Side chains for a nanobody against a Nif11 domain-containing protein

This site on a Nif11 domain-containing protein from Cyanophyceae posed a problem of mixed chemistry. Its helices carried oily side chains alongside arginines, with loops of small and polar residues nearby. A binder had to cover nonpolar surface without stranding the charges and backbone groups that would otherwise be solvated by water.

Target sequence: MSSQVAQFHQQVLQDRTLVEQLRTAGNFQGFVHLTVKLGKEHGYNFTQREVETYVRRNMLTLIRQFS

Starting nanobody: EVQLVESGGGLVQAGGSLRLSCAASGFSMRNSIVYWYRQAPGKEREWVAAINKLLMAAYADSVKGRFTISRDNSKNTVYLQMNSLKPEDTAVYYCNVEVLFRSGGSENYWGQGTQVTVSS

Predicted complex (target, then binder):
Amino acid sequence: MSSQVAQFHQQVLQDRTLVEQLRTAGNFQGFVHLTVKLGKEHGYNFTQREVETYVRRNMLTLIRQFS
Amino acid sequence: EVQLVESGGGLVQAGGSLRLSCAASGFSMRNSIVYWYRQAPGKEREWVAAINKLLMAAYADSVKGRFTISRDNSKNTVYLQMNSLKPEDTAVYYCNVEVLFRSGGSENYWGQGTQVTVSS
Repeated sequence: MSSQVAQFHQQVLQDRTLVEQLRTAGNFQGFVHLTVKLGKEHGYNFTQREVETYVRRNMLTLIRQFS
Repeated sequence: EVQLVESGGGLVQAGGSLRLSCAASGFSMRNSIVYWYRQAPGKEREWVAAINKLLMAAYADSVKGRFTISRDNSKNTVYLQMNSLKPEDTAVYYCNVEVLFRSGGSENYWGQGTQVTVSS
């Protein structure tokens, strides 16, 4: 089963507004916090720790997507 | 004039530490991705670490837990803190700055490299 963070990541890639919102985070912790907030607003239930774990496993991809 | 200058290399004994700097002038690193690469004699250049404007950082498996990349936009500089150095870390270290444009595309700047030598 795909994690909810992975599912939200795919949704973000289909929505330019979400990508641009996440790009406004000022640092990594801000990015994680905003991801949890936006995920909840879009019907997901994942934590900061789950986002941090996902990001570490996918860091090179995410670095370019949110630059 | 656009310049990207690495510094901080040197000779150090195994187990020691060094801090590399990559300082930019003539352009801002604020909206860039900064990479560290290294190249040992007779080997291909390999990626070591990267950091973006959100301070999201990634590392090659060979350096995880020992190296830390950081940036200070007020000094237009990126650092690579290298701890627990091993002889296999011996290489010329290069920084590469990729400046991304909103219109698409990017420009890449490379420094001249700084030598790191780790003796046993």

All structures and binding changes here came from computation, not from lab measurements. Residues were numbered sequentially along each chain, without an antibody numbering scheme. Each mutant was compared with the parent sequence, meaning the best design up to that point.

The first mutant had phenylalanine in place of both Met56 in CDR2 and Leu100 in CDR3, and was predicted to bind better. Met56 had rested against the target's Met59, Leu62 and Ile63. The ring kept these neighbors and also reached Phe28, Phe31 and Val55, while position 100 stayed on the target's Ser67. Fuller coverage of a hydrophobic patch was a plausible reason, though the substitutions were not separated. Both entered the parent sequence.

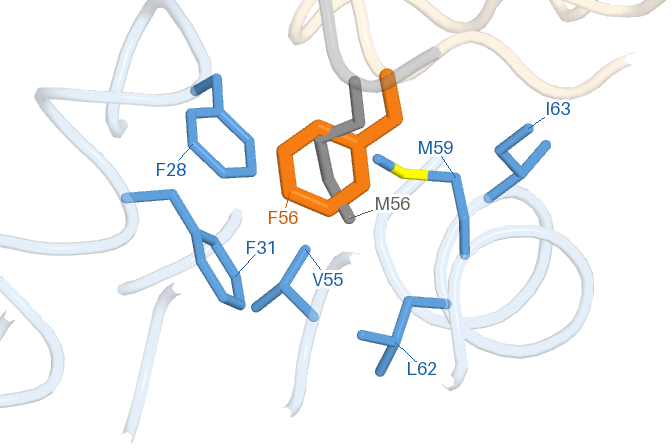
Phenylalanine in place of Met56 by target Phe28, Phe31, Met59 and Ile63, with the old side chain gray, the new one orange and target residues blue. In every panel, a dashed line is a polar contact in that particular model; a bond that most other predictions lack is treated as absent in the text.

Asparagine in place of Lys53 with phenylalanine in place of Leu54, both in CDR2, was predicted to be deleterious. Leu54 had nestled against the target's Ala25, Gly26 and Phe31, making a backbone-to-backbone hydrogen bond with Phe28. The ring gave these up for Arg23 and Phe66, and Asn53 only grazed the target's Ser67, which lysine had leaned on.

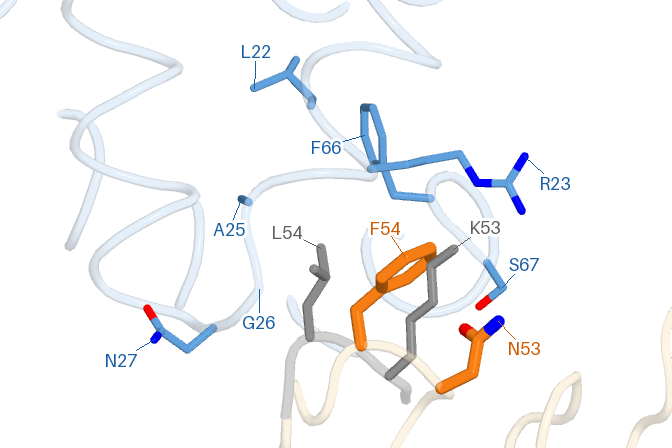
Asparagine in place of Lys53 and phenylalanine in place of Leu54, near target Arg23, Ala25, Phe66 and Ser67.

With lysine in place of Tyr35 in CDR1 and valine in place of Leu54, the nanobody was expected to be a weaker binder. The complex could not be modelled reliably, so the new contacts were unknown. Tyr35 had hydrogen-bonded to the target's Arg64, which a lysine might repel, and valine had less reach than leucine.

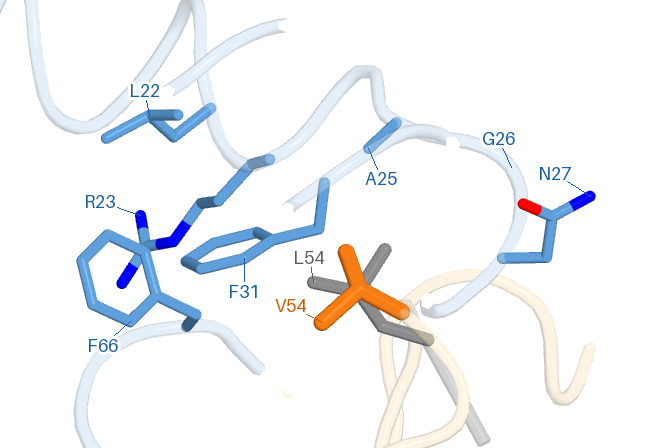
Valine in place of Leu54, with target Ala25, Gly26 and Phe31.

Phenylalanine in place of Tyr35, together with threonine in place of Asn52 in CDR2, was strongly disfavored by the calculation. Again the binding geometry was uncertain. The pair removed the hydroxyl suited to bonding with the target's Arg64 and the amide that had lain against its Ile63 and hydrogen-bonded to that residue's backbone. Either loss could have mattered.

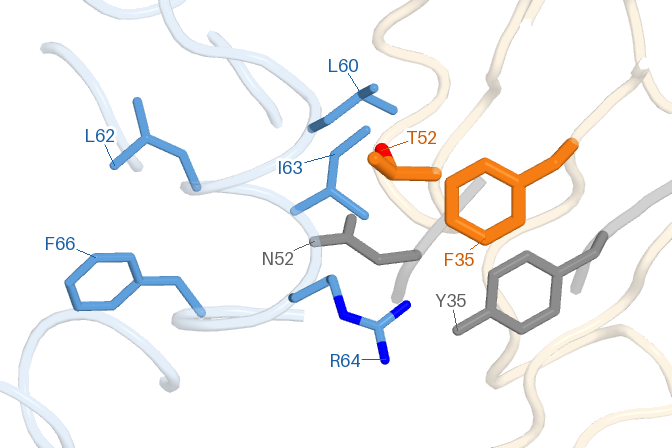
Threonine in place of Asn52 and phenylalanine in place of Tyr35, near target Ile63 and Arg64.

Leucine in place of Ile33 in CDR1, plus methionine in place of Ala57 in CDR2, was predicted to boost binding greatly. Leu33 retained the target's Ile63 and Arg64 but let go of Ser67, and Met57, like alanine, only brushed Met59 and Ile63. Elsewhere, the binder's Lys53 gained contact with the target's Arg23 and a hydrogen bond to its backbone, and Phe100 reached the target's Arg64. The binder's Tyr35 lost its hydrogen bond, and its Ala58 left the target's Leu60. The local contacts hardly explained the gain, which may have reflected a resettling of the loops. Both substitutions were carried forward.

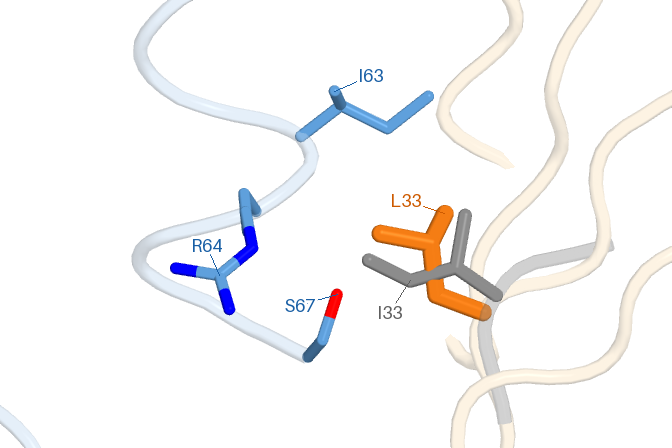
Leucine in place of Ile33, beside target Ile63, Arg64 and Ser67.

A mutant with valine in place of Ala50 in CDR2 and tyrosine in place of Leu54 was predicted to bind much worse. Val50 made firmer contact with the target's Ile63. Tyr54 kept most of leucine's contacts and added hydrogen bonds to the backbone of the target's Leu22 and Phe66. However, the binder's Lys53 no longer lay against the target's Arg23 and Ser67, so the added bulk may have displaced a useful neighbor.

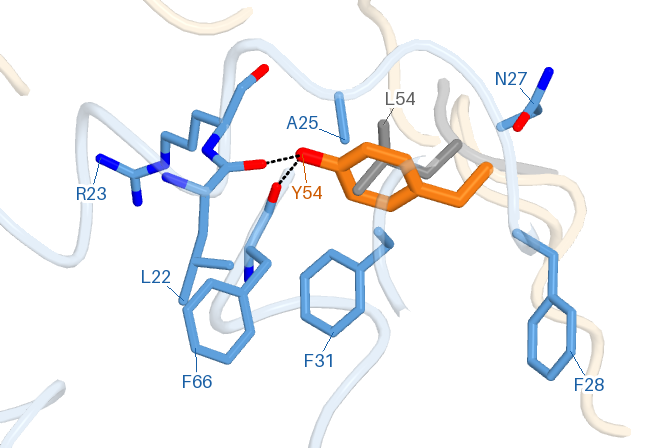
Tyrosine in place of Leu54, among target Leu22, Phe28, Phe31 and Phe66.

Aspartate in place of Asn52 with leucine in place of Phe56 was expected to give a far weaker binder. No dependable arrangement emerged. Aspartate could not donate a side-chain hydrogen bond to the target's Ile63 backbone, and leucine offered less surface to the hydrophobic patch, so both were reasonable suspects.

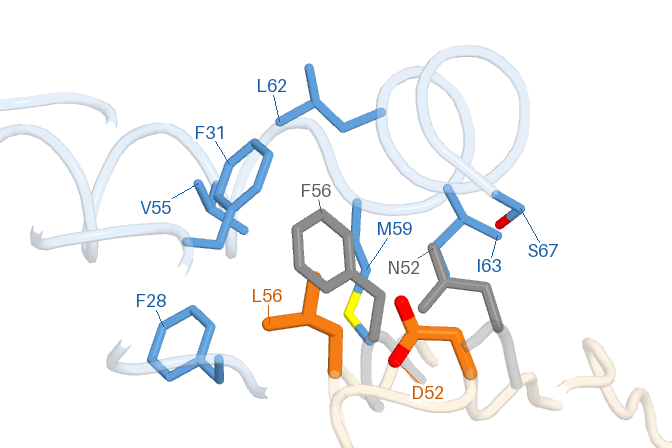
Leucine in place of Phe56 and aspartate in place of Asn52, near target Phe28, Phe31 and Ile63.

Valine in place of both Leu54 and Phe100 was predicted to be highly deleterious. Val54 held the backbone bond to the target's Phe28 and touched Arg23 and Ala25, but lost Gly26, Asn27 and Phe31. Val100 lost the target's Arg64 and scarcely reached Ser67, and Lys53's packing loosened too. A restored Tyr35 hydrogen bond and a new salt bridge from the binder's Arg102 to the target's Glu20 apparently could not compensate.

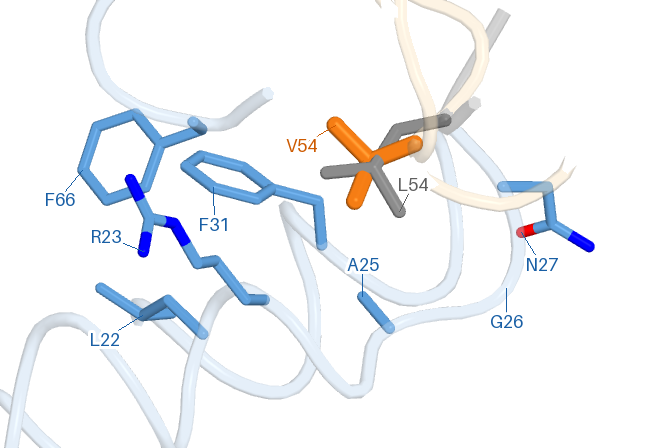
Valine in place of Leu54, near target Arg23, Ala25, Asn27 and Phe31.

On its own, glutamine in place of Phe56 was predicted to diminish binding sharply. The nanobody could not be placed with confidence. The ring had sat among entirely nonpolar target side chains, where an amide would probably shed water without finding hydrogen-bond partners.

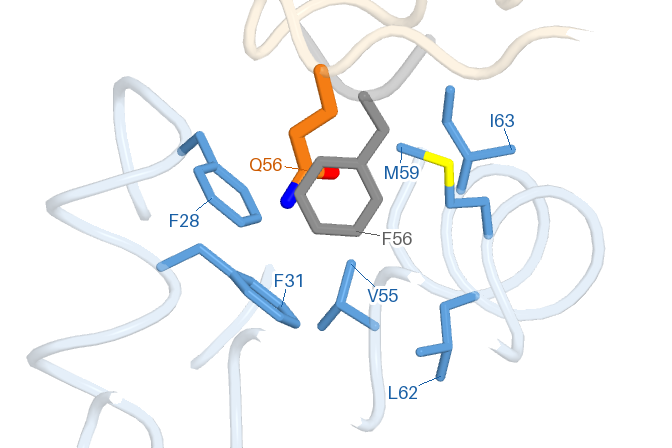
Glutamine in place of Phe56, with target Phe28, Phe31, Met59 and Ile63.

The calculation heavily disfavored leucine in place of Ile51 in CDR2 combined with asparagine in place of Phe100. Position 51 merely skimmed the target's Ile63 either way, but Asn100 made no lasting contact where the ring had covered Arg64 and Ser67. The binder's Leu33 also slipped off the target's Ile63, and Lys53 lost its backbone hydrogen bond. As with valine, removing the ring may have unsettled the surrounding interface.

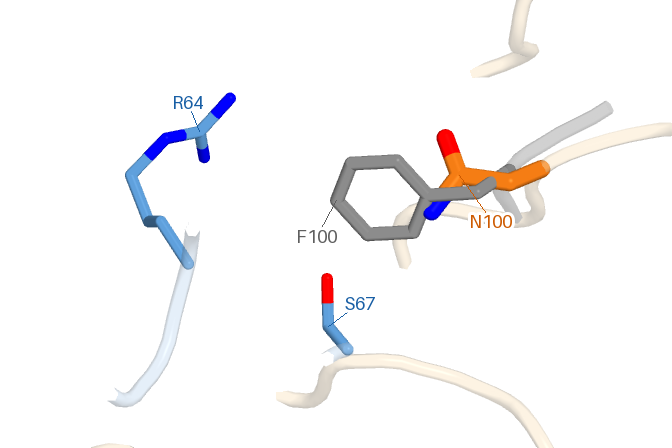
Asparagine in place of Phe100, by target Arg64 and Ser67.

Tyrosine in place of Leu55, a single substitution in CDR2, was predicted to be beneficial. Leucine had found no consistent partner, whereas tyrosine lay against the target's Asn27. A ring with a polar tip probably suited this loop, adding contact while tolerating water. Tyr55 joined the parent sequence.

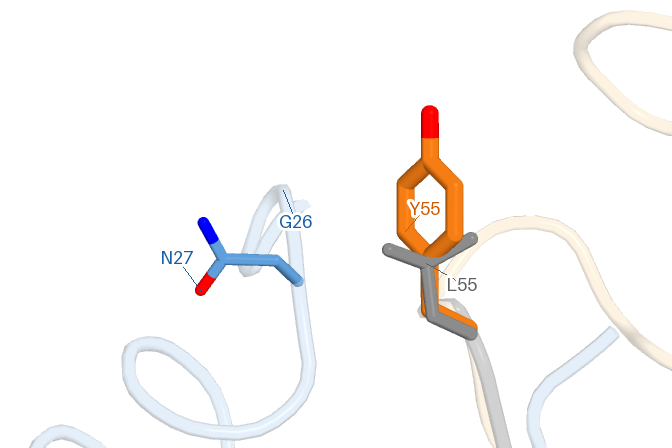
Tyrosine in place of Leu55, beside target Gly26 and Asn27.

Next came phenylalanine in place of Lys53 and threonine in place of Met57, a pair predicted to bind far worse. The model gave no trustworthy complex. Phenylalanine's side chain could not make a hydrogen bond like lysine's to the target's Arg23 backbone. Met57 had made little contact, though an indirect role remained possible.

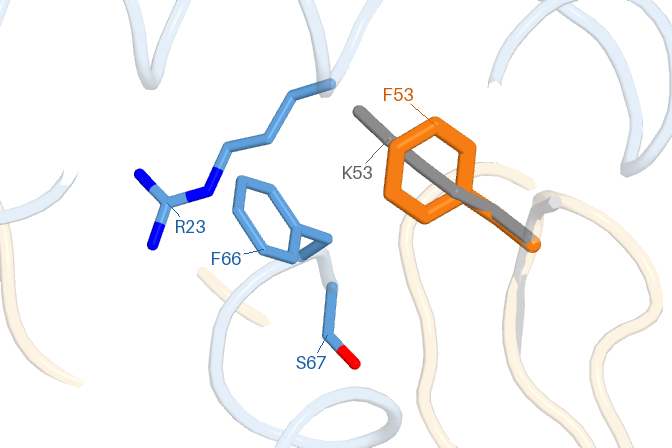
Phenylalanine in place of Lys53, laid onto the earlier pose, with target Arg23, Phe66 and Ser67.

Histidine in place of Leu54 with phenylalanine in place of Met57 was expected to make a much weaker binder. The whole pose shifted. His54 met the target's Arg23 and Ser67, abandoning the Ala25 to Phe28 loop, while Phe57 made only glancing contacts. The binder's Asn52 and Lys53 lost hydrogen bonds to the backbone of the target's Phe66 and Arg23, respectively, suggesting that CDR2 had come out of register.

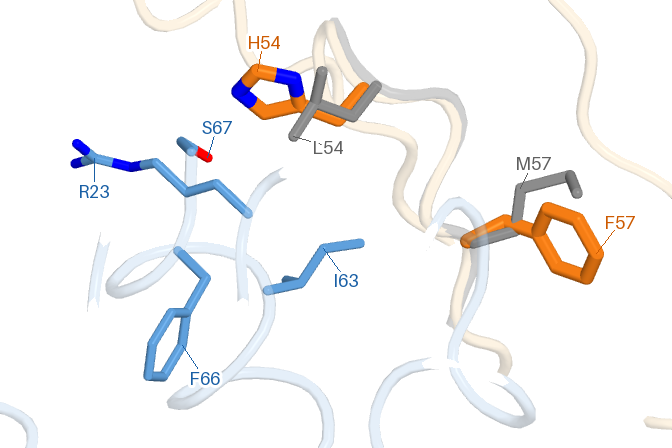
Histidine in place of Leu54 and phenylalanine in place of Met57, near target Arg23, Ile63 and Ser67, with the old binder laid onto the new pose.

Isoleucine in place of Leu33 and methionine in place of Phe56 restored two starting residues and were predicted to diminish binding greatly. Ile33 regained the target's Ser67, but Met56 fell short of Phe28, Phe31 and Val55. The binder also lost Asn52's bond to the target's Phe66 and Phe100's contact with the target's Arg64. This agreed with the earlier gains without apportioning them.

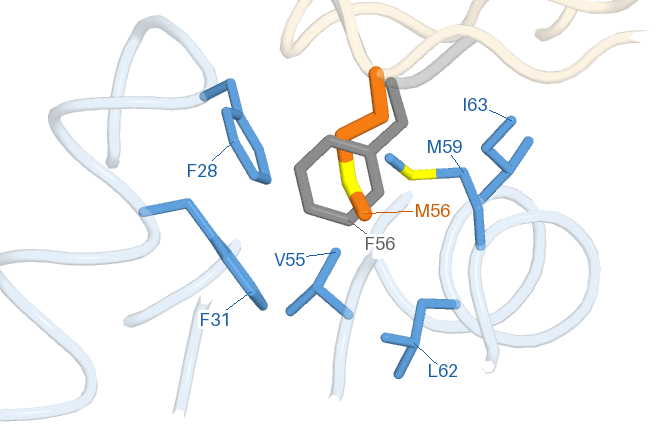
Methionine in place of Phe56, with target Phe28, Phe31, Val55 and Met59.

Isoleucine in place of Leu33, now with arginine in place of Glu98 in CDR3, was strongly disfavored by the calculation. Glu98 had formed a salt bridge with the target's Arg64, whereas the like-charged Arg98 found no stable partner. Ile33 traded the target's Arg64 for Ser67. The same Asn52 and Phe100 contacts vanished as in the previous mutant, hinting that isoleucine shared responsibility with the charge reversal.

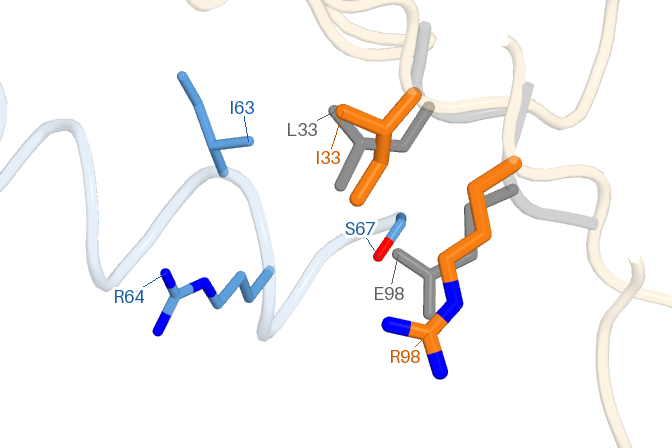
Isoleucine in place of Leu33 and arginine in place of Glu98, near target Ile63, Arg64 and Ser67.

Aspartate in place of Lys53, with glutamine in place of Arg102 in CDR3, was predicted to be very deleterious. Asp53 formed a salt bridge with the target's Arg23, but lysine's backbone hydrogen bond and packing were gone. Gln102 lost arginine's backbone hydrogen bond to the target's Arg16. Pairing opposite charges apparently did not repay these losses.

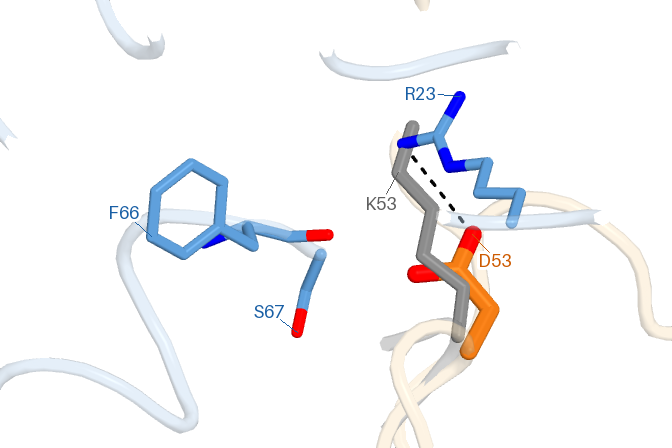
Aspartate in place of Lys53, near target Arg23 and Ser67, with the old binder laid onto the new pose.

Threonine in place of Asn52, this time alone, was predicted to bind much worse. Its pose remained unresolved. Asparagine had hydrogen-bonded to the backbone of both Ile63 and Phe66 on the target, a span that the shorter, branched threonine probably could not bridge.

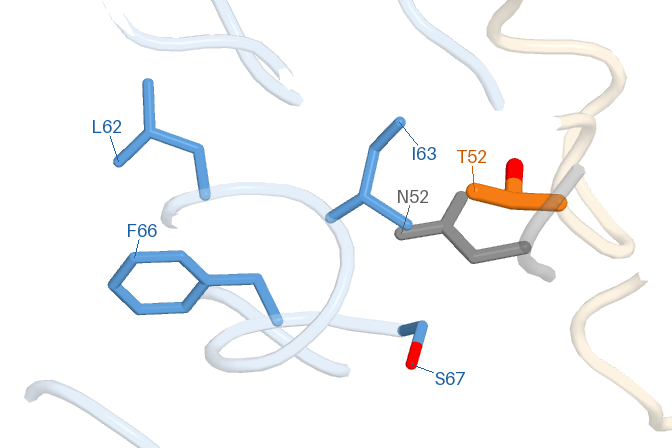
Threonine in place of Asn52, beside target Ile63 and Phe66.

Phenylalanine in place of Leu54, also alone, was expected to yield a far weaker binder. The ring kept the backbone bond to the target's Phe28 and added Arg23 and Phe66, but lost Gly26, while the binder's Lys53 left the target's Ser67. Those changes explained the size of the drop poorly. Since mutants with smaller, larger and more polar residues here were all disfavored, leucine's particular shape seemed to matter.

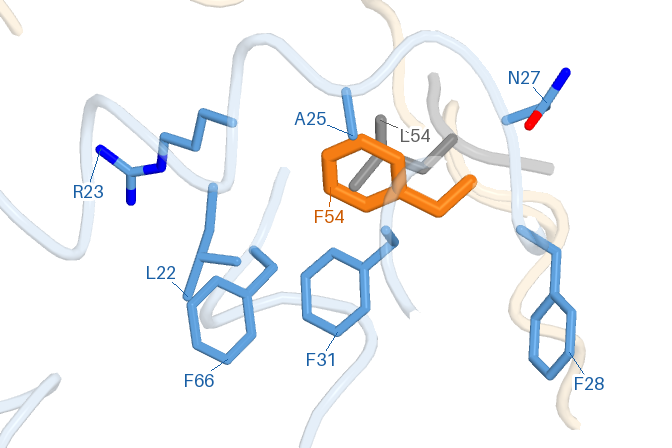
Phenylalanine in place of Leu54, among target Arg23, Phe28, Phe31 and Phe66.

The best design overall carried Leu33, Tyr55, Phe56, Met57 and Phe100. It was predicted to bind far better than the starting nanobody, with a confidently modelled interface.

Final nanobody: EVQLVESGGGLVQAGGSLRLSCAASGFSMRNSLVYWYRQAPGKEREWVAAINKLYFMAYADSVKGRFTISRDNSKNTVYLQMNSLKPEDTAVYYCNVEVFFRSGGSENYWGQGTQVTVSS

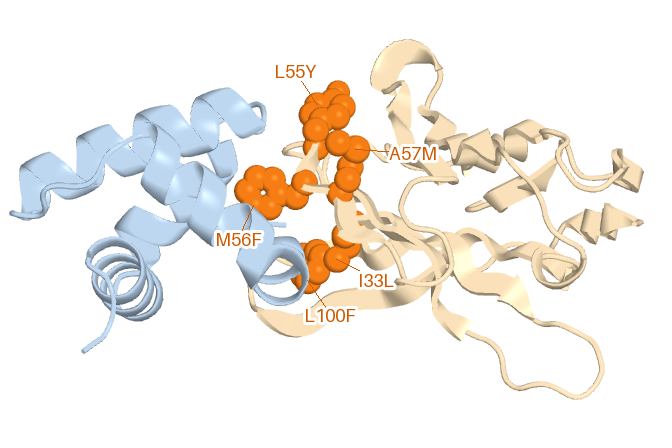
The final complex, with the target pale blue, the binder pale orange and side chains that differ from the start as orange spheres.

The predictions favored an interface carried mainly by CDR2: Phe56 filling the hydrophobic patch around the target's Phe28, Phe31 and Ile63, Leu54 fitting the adjacent loop, and Tyr55 against the target's Asn27. The binder's Asn52 and Lys53 supplied side chains able to hydrogen-bond to the target's backbone. Around the target's Arg64, the favored set was aliphatic Leu33, acidic Glu98 and aromatic Phe100, although these, like Met57, were only changed in pairs. The calculations argued against a polar residue at binder position 56, an aromatic ring at 54 and threonine at 52. Less directly, they discouraged replacing Lys53, shrinking Phe100 or pointing a positive charge at the target's Arg64.